The target is a DUF6228 family protein from Pseudomonadaceae.

Target sequence: MFAIHSTESGNTLIFDDVQGDYFSVCFSSSAQSVKREVWAYTDAYGLANLFEYLASHELPWQTSEKWESIEGEFMLEATCNYRGIVNFKVSISNLGITEPWKFEGNICTELGQLPALAKSARQFFGVSAG

Starting binder: GEEVKRLIERIRLGDLSVIREVVDYMHAHADMSEELFASIAIGMRMAVKFMRTGDESERQSTIDFLESLLEQAKDKDEFIASLLRGMIELVKQ

Predicted complex (target, then binder):
Amino acid sequence: MFAIHSTESGNTLIFDDVQGDYFSVCFSSSAQSVKREVWAYTDAYGLANLFEYLASHELPWQTSEKWESIEGEFMLEATCNYRGIVNFKVSISNLGITEPWKFEGNICTELGQLPALAKSARQFFGVSAG
Amino acid sequence: GEEVKRLIERIRLGDLSVIREVVDYMHAHADMSEELFASIAIGMRMAVKFMRTGDESERQSTIDFLESLLEQAKDKDEFIASLLRGMIELVKQ
């Protein structure tokens, strides 16, 4: 299990159940919980690589860094403000043509927490240090 | 055939879920490399996204990529070749 706990609230984003190119993701807040299976095909290590890249920053950055599943059911986008508050924008959706839905939520952490998150993501997704 | 036409219509409507169905088909039936399977999945995503956004700056690059995939697939699996031809035609419209 790999988990991101907000430093600002009770919000959580939990990654679990890695099996082949699939994993599950669950965003939880005080008001709701949204869970979905995500297909990471073509880029199974993309999230681990994203966290490793984010953790390489010692100072706030100006760009938006993201990972998105090939079918678009999950997207994670990281930004960092001048104070070193990292925001993860989370999108979980069903992009079917009949009755589609989309959830968006946010989880904040601190720049200094990124190395620990990158380590946890690497362990969860099975990426060897290369 | 009729299966390819149904898939093309789903792509026209912006249905990304068609990608997994085609990847499952390729893994089960197609005599092609895993690298080509992944490239076809990426090409399908490009086509579906083009249909969802209408971004004209992406049209030609999407066509060019799909045509390169068709060249690699056309003598290996006729279902995939037909699908690629349909996608190229769709994006050109």

All structures and binding outcomes here were predicted by computation, and none was measured in an assay.

## Mutant 1

D24F and R45Q together increased predicted affinity over the starting binder. On helix 3, Q45 gave up the arginine's salt bridge to target E68 but still lay against target I70 and hydrogen-bonded to its backbone. On helix 2, F24 grazed target Y22, whereas the aspartate had made no lasting contact. Either mutation could have been responsible, and the pair became the incumbent.

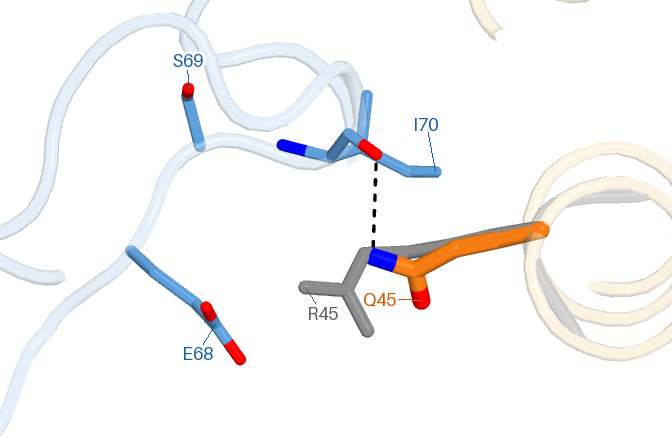
R45Q beside target E68, S69 and I70, with the old side chain gray, the new one orange and target residues blue. Here and below, any dashes link polar atoms that lie close in one sampled model; a bond that most other predictions lack is treated as absent in the text.

## Mutant 2

R20F with H27V, both on helix 2, caused a large predicted loss. R20 had rested on target W39 and formed salt bridges with target E71 and E73, while H27 had leaned on target Y41. The mutant could not be placed reliably, so its contacts are unknown. A rigid phenyl ring may be unwelcome beside two carboxylates, and valine is a mediocre helix former.

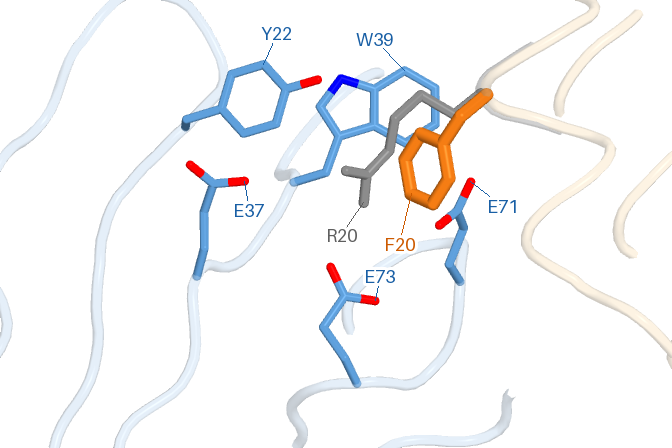
R20F, overlaid on the earlier design's pose, with target Y22, E37, W39, E71 and E73.

## Mutant 3

Predicted affinity was far lower with A38W and Q45W on helix 3. W38 touched target Y41 and T42 but lacked the alanine's backbone hydrogen bond to that tyrosine. W45 stayed against target I70 without hydrogen-bonding, and binder K49 lost its salt bridge to target E68. Two indoles were probably too much bulk for this face to seat properly.

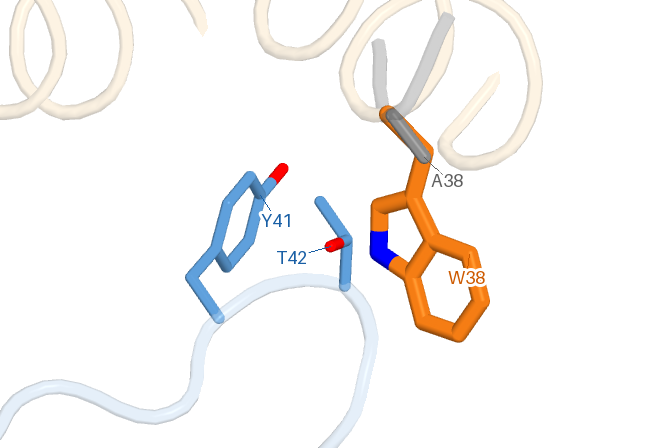
A38W with target Y41 and T42.

## Mutant 4

L16P and S17H, at the start of helix 2, brought a predicted gain and were carried forward. P16 kept the leucine's contact with target E71 and added target L95, which binder R52 now reached too. Where serine had only brushed target E71, H17 hydrogen-bonded to it and to the backbone of target G96. Proline is well tolerated in a helix's first turn and may have steadied this corner.

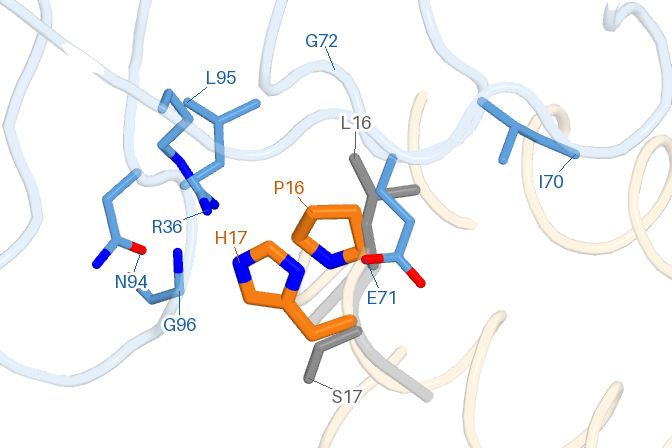
L16P and S17H among target residues including E71, L95 and G96.

## Mutant 5

F24D with F37R was predicted to be neutral, so the incumbent stayed. Restoring aspartate removed the light touch on target Y22, and on helix 3, R37 skimmed target Y41 just as phenylalanine had. Binder E34 gained contact with that tyrosine, while binder I19 lost target E71. Since F24 seemed dispensable, R45Q is the likelier source of the first gain.

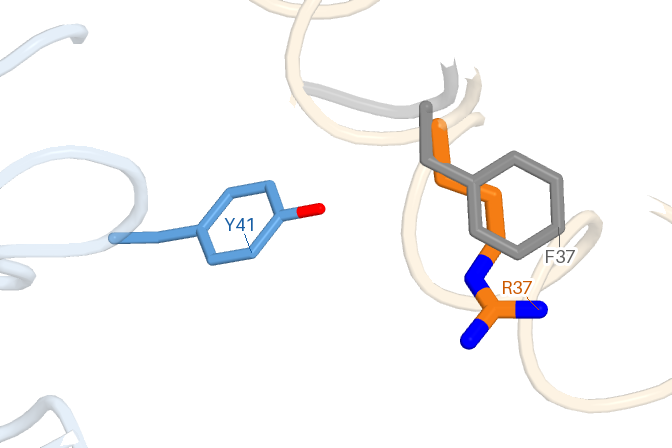
F37R next to target Y41.

## Mutant 6

H17S and H27K left predicted affinity essentially unchanged and were not kept. K27 lay against target Y41 as histidine had, while S17 gave up the hydrogen bonds to target E71 and G96. Those bonds were apparently worth little, perhaps because water competes for them, which points to the proline as the useful half of mutant 4.

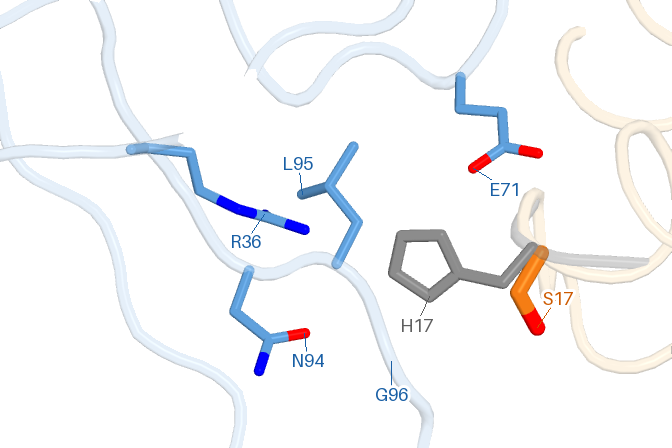
H17S near target R36, E71, N94, L95 and G96.

## Mutant 7

F24Y plus F37L gave neither a predicted gain nor a loss. The new hydroxyl of Y24 turned a glancing contact with target Y22 into a hydrogen bond. L37 remained at the fringe of target Y41, to which binder E34 now hydrogen-bonded. These extra polar contacts did not displace the incumbent.

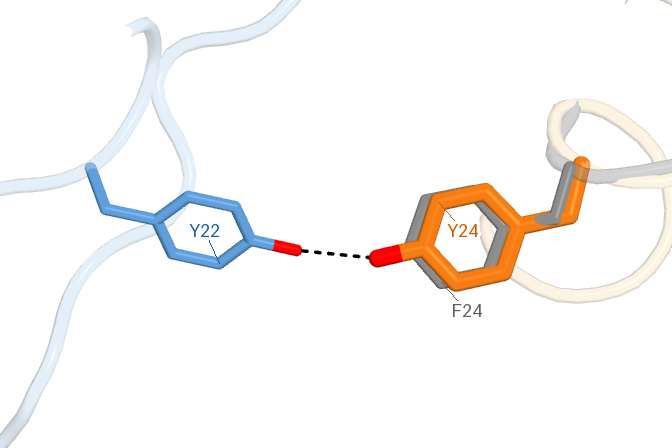
F24Y with target Y22.

## Mutant 8

With G1S and H17R, predicted affinity held level, and neither was adopted. The binder's N-terminal residue made no stable target contact in either form. R17 traded the histidine's hydrogen bonds for faint contacts with target E71, N94, G96 and I97, and binder R52 left target L95, all without evident cost.

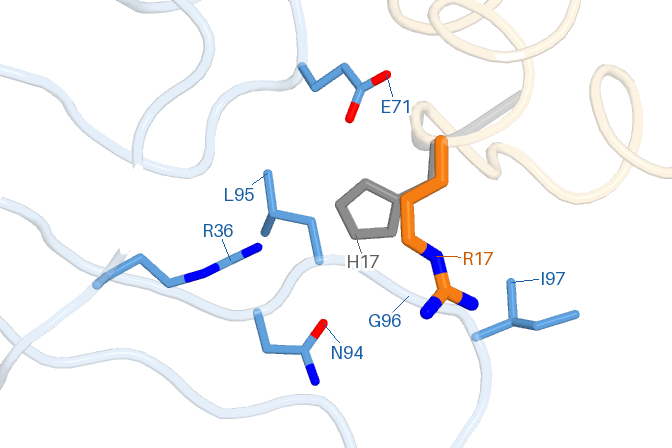
H17R with target residues including E71, N94, G96 and I97.

## Mutant 9

P16Y with Q45F was predicted to be strongly deleterious. Both rings kept their predecessors' partners, Y16 against target E71 and L95, and F45 against target I70. However, binder I19 came away from target I70 and E71, and binder H17 lost its bond to that glutamate. The larger side chains may have propped the interface open. Like mutant 3, this put an aromatic at binder position 45, though neither tested it alone.

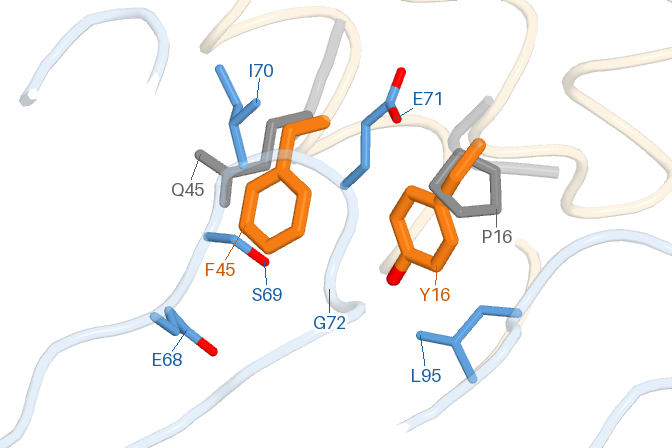
P16Y and Q45F with target residues including E68, I70, E71 and L95.

## Mutant 10

H17G and F37I made no appreciable difference to predicted affinity and were set aside. Glycine lost the histidine's bonds to target E71 and G96, further evidence that binder position 17 needs no particular side chain. I37 grazed target Y41 as phenylalanine had, and binder E34 again engaged that ring.

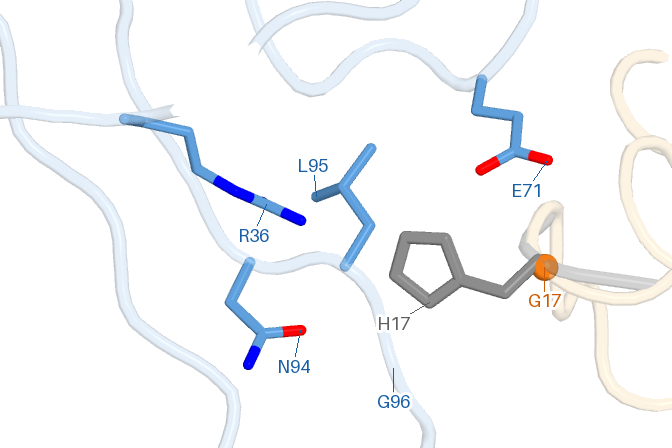
H17G near target R36, E71, N94, L95 and G96.

## Mutant 11

Combining H17R with H27K was predicted to be neutral, leaving the incumbent in place. R17 rested on target G96 instead of hydrogen-bonding to it, and K27 preserved the contact with target Y41, plausibly through its methylenes. Binder I19 lost target E71 and binder R52 lost target L95, suggesting that both contacts are secondary.

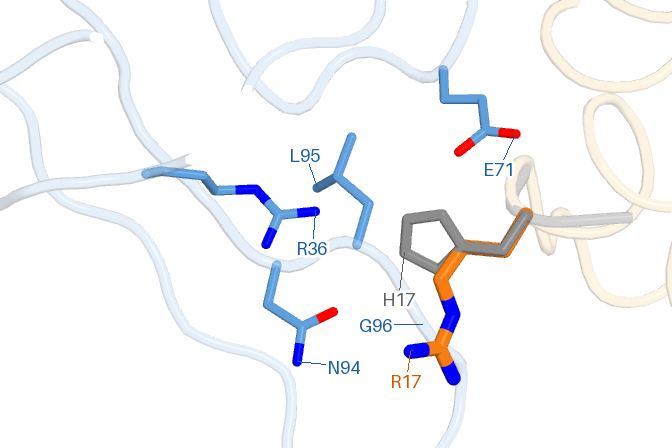
H17R beside target R36, E71, N94, L95 and G96.

## Mutant 12

Predicted affinity stayed about the same with A38M and R52V on helix 3, and neither was retained. M38 lost the backbone hydrogen bond to target Y41 but lay against both that residue and target T42, while V52 fell short of target L95. A flexible side chain thus seems to fit at binder position 38, and losing this bond alone is unlikely to explain mutant 3.

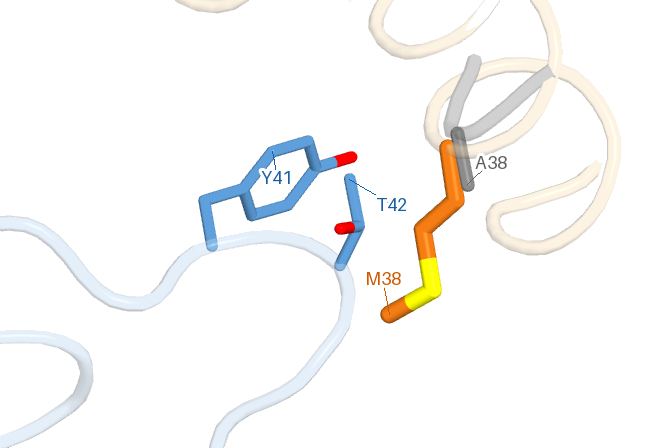
A38M with target Y41 and T42.

## Mutant 13

V23M with F37V decreased predicted affinity. In the middle of helix 2, M23 still met target W39 and Y41, but binder H27, a turn away, lost contact with the tyrosine. V37 was as peripheral as F37. Given the earlier tolerance at binder position 37, the likelier cause is methionine crowding a site suited to compact valine.

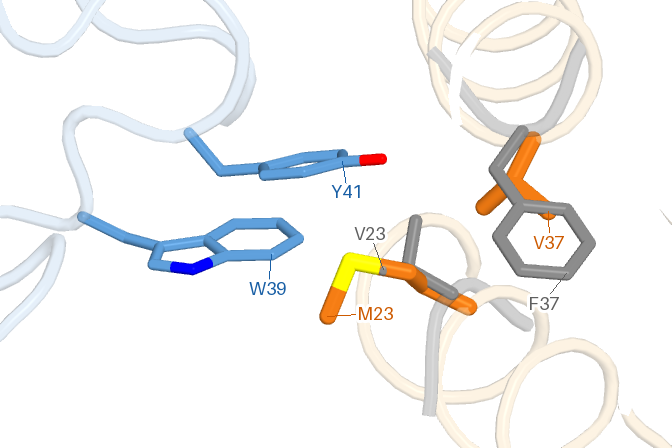
V23M and F37V with target W39 and Y41.

## Mutant 14

R20G and F24L produced no clear predicted change and were not carried forward. G20 kept the backbone hydrogen bond to target E71 but lost the salt bridge to it and the packing against target W39. L24 no longer reached target Y22. The arginine side chain therefore looks expendable, and mutant 2 more probably suffered from what it introduced.

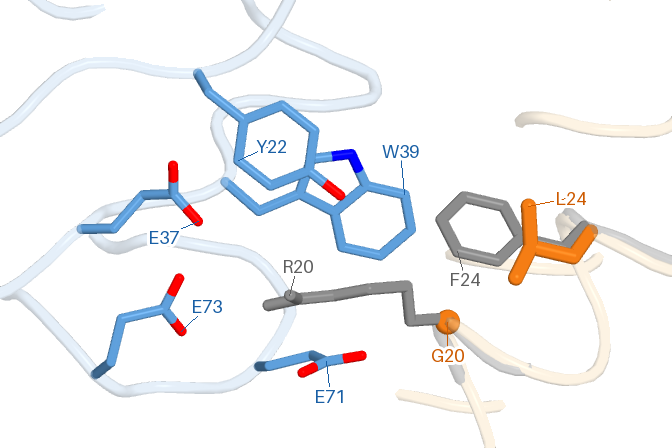
R20G and F24L with target Y22, E37, W39, E71 and E73.

## Mutant 15

G1S with F37K was predicted to be beneficial and became the incumbent. S1 had no stable partner on the target, K37 merely skimmed target Y41 as F37 had, and binder H17 lost its hydrogen bond to target E71. The contacts do not explain this gain.

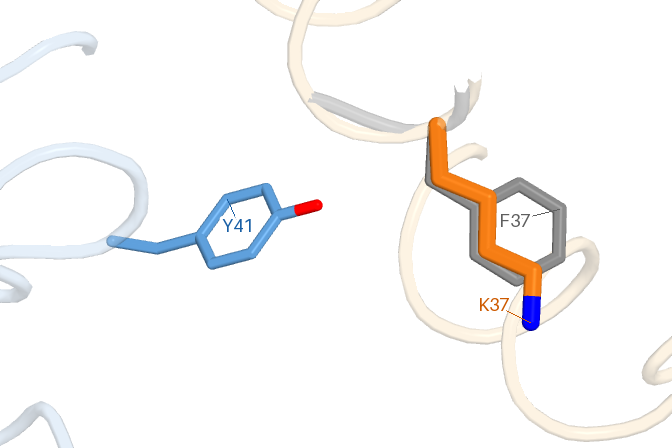
F37K next to target Y41.

## Mutant 16

Predicted affinity decreased sharply with D15I and I42M. In the loop before helix 2, D15 had lain against target I97, but I15 made no lasting contact. Binder L13 also lost target I97, and binder P16 lost target L95. On helix 3, M42 still touched target T42. Aspartate often caps a helix's N-terminus, so removing it may have reshaped the loop, although the methionine could also have contributed.

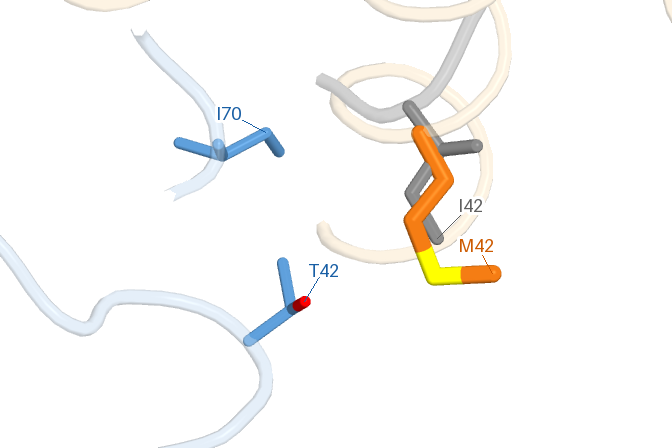
I42M with target T42 and I70.

## Mutant 17

L13E and A41K led to a large predicted loss. L13, on helix 1, had contacted target I97, and A41, on helix 3, had sat against target Y41. No dependable binding mode emerged for the mutant. Placing charges at two nonpolar contacts presumably carried a desolvation cost, and lysine may not fit in an alanine's space.

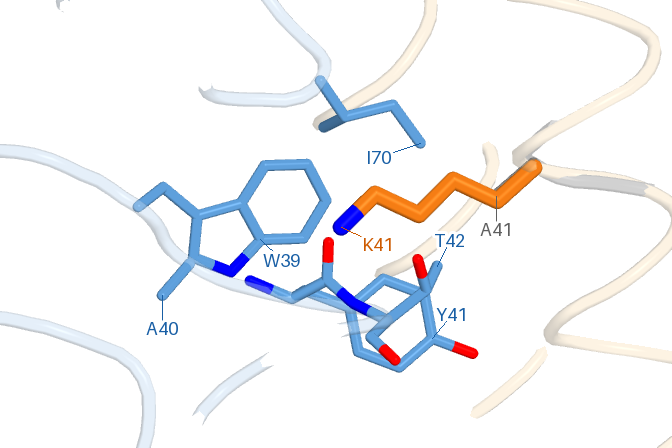
A41K, overlaid on the earlier design's pose, with target W39, A40, Y41, T42 and I70.

## Mutant 18

H27N with K37Q left predicted affinity about where it was, and the incumbent stood. N27 lost the histidine's contact with target Y41, while Q37 brushed that ring as lysine had. Neither the packing of H27 nor the charge of K37 appeared essential.

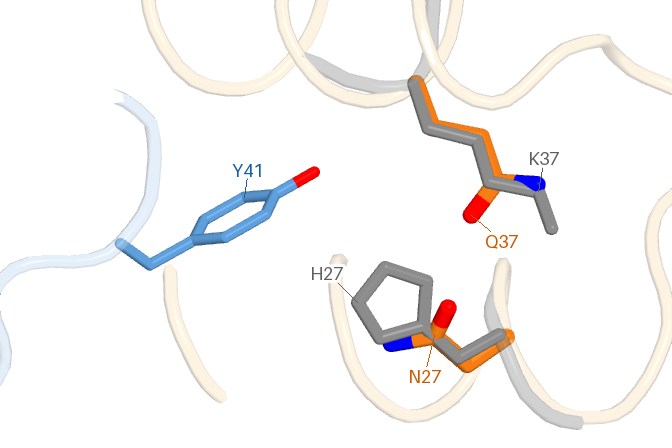
H27N and K37Q with target Y41.

## What this target wants from a binder

The best design was mutant 15, carrying G1S, L16P, S17H, D24F, F37K and R45Q. Its predicted affinity was far higher than the starting binder's, and its interface was modelled with confidence.

Final binder: SEEVKRLIERIRLGDPHVIREVVFYMHAHADMSEELKASIAIGMQMAVKFMRTGDESERQSTIDFLESLLEQAKDKDEFIASLLRGMIELVKQ

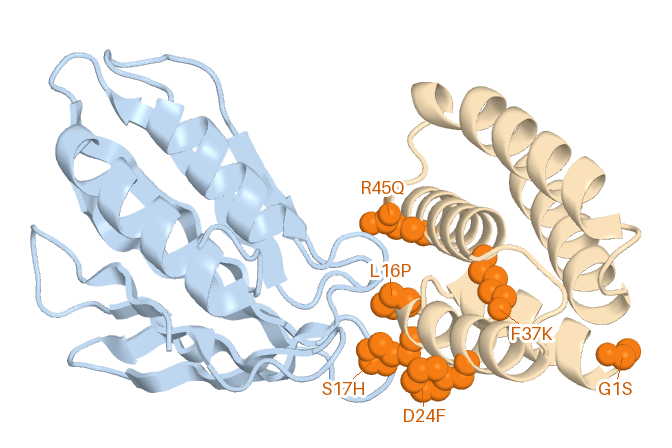
The whole final complex, with the target pale blue, the binder pale orange and side chains that differ from the start as orange spheres.

The predictions favor compact, nonpolar binder side chains against the target's hydrophobic surface: I19 on target W39 and I70, V23 on target W39 and Y41, A41 on target Y41, I42 on target T42, and L13 on target I97. They also favor keeping binder D15 and P16 at the entry to helix 2, near target I97 and L95, and a modest, uncharged glutamine at binder position 45 beside target I70. These preferences are inferred, since mutations came in pairs and I19 was never varied.

Binder positions 17, 24 and 37 accepted varied chemistry, and extra hydrogen bonds there seemed to add little. Binder position 20 tolerated glycine, 27 lysine or asparagine, and 38 methionine. The changes to avoid are those that accompanied predicted losses: aromatics at binder positions 16, 20, 38 and 45, methionine at 23 or 42, valine at 27, isoleucine at 15, and charges at 13 and 41.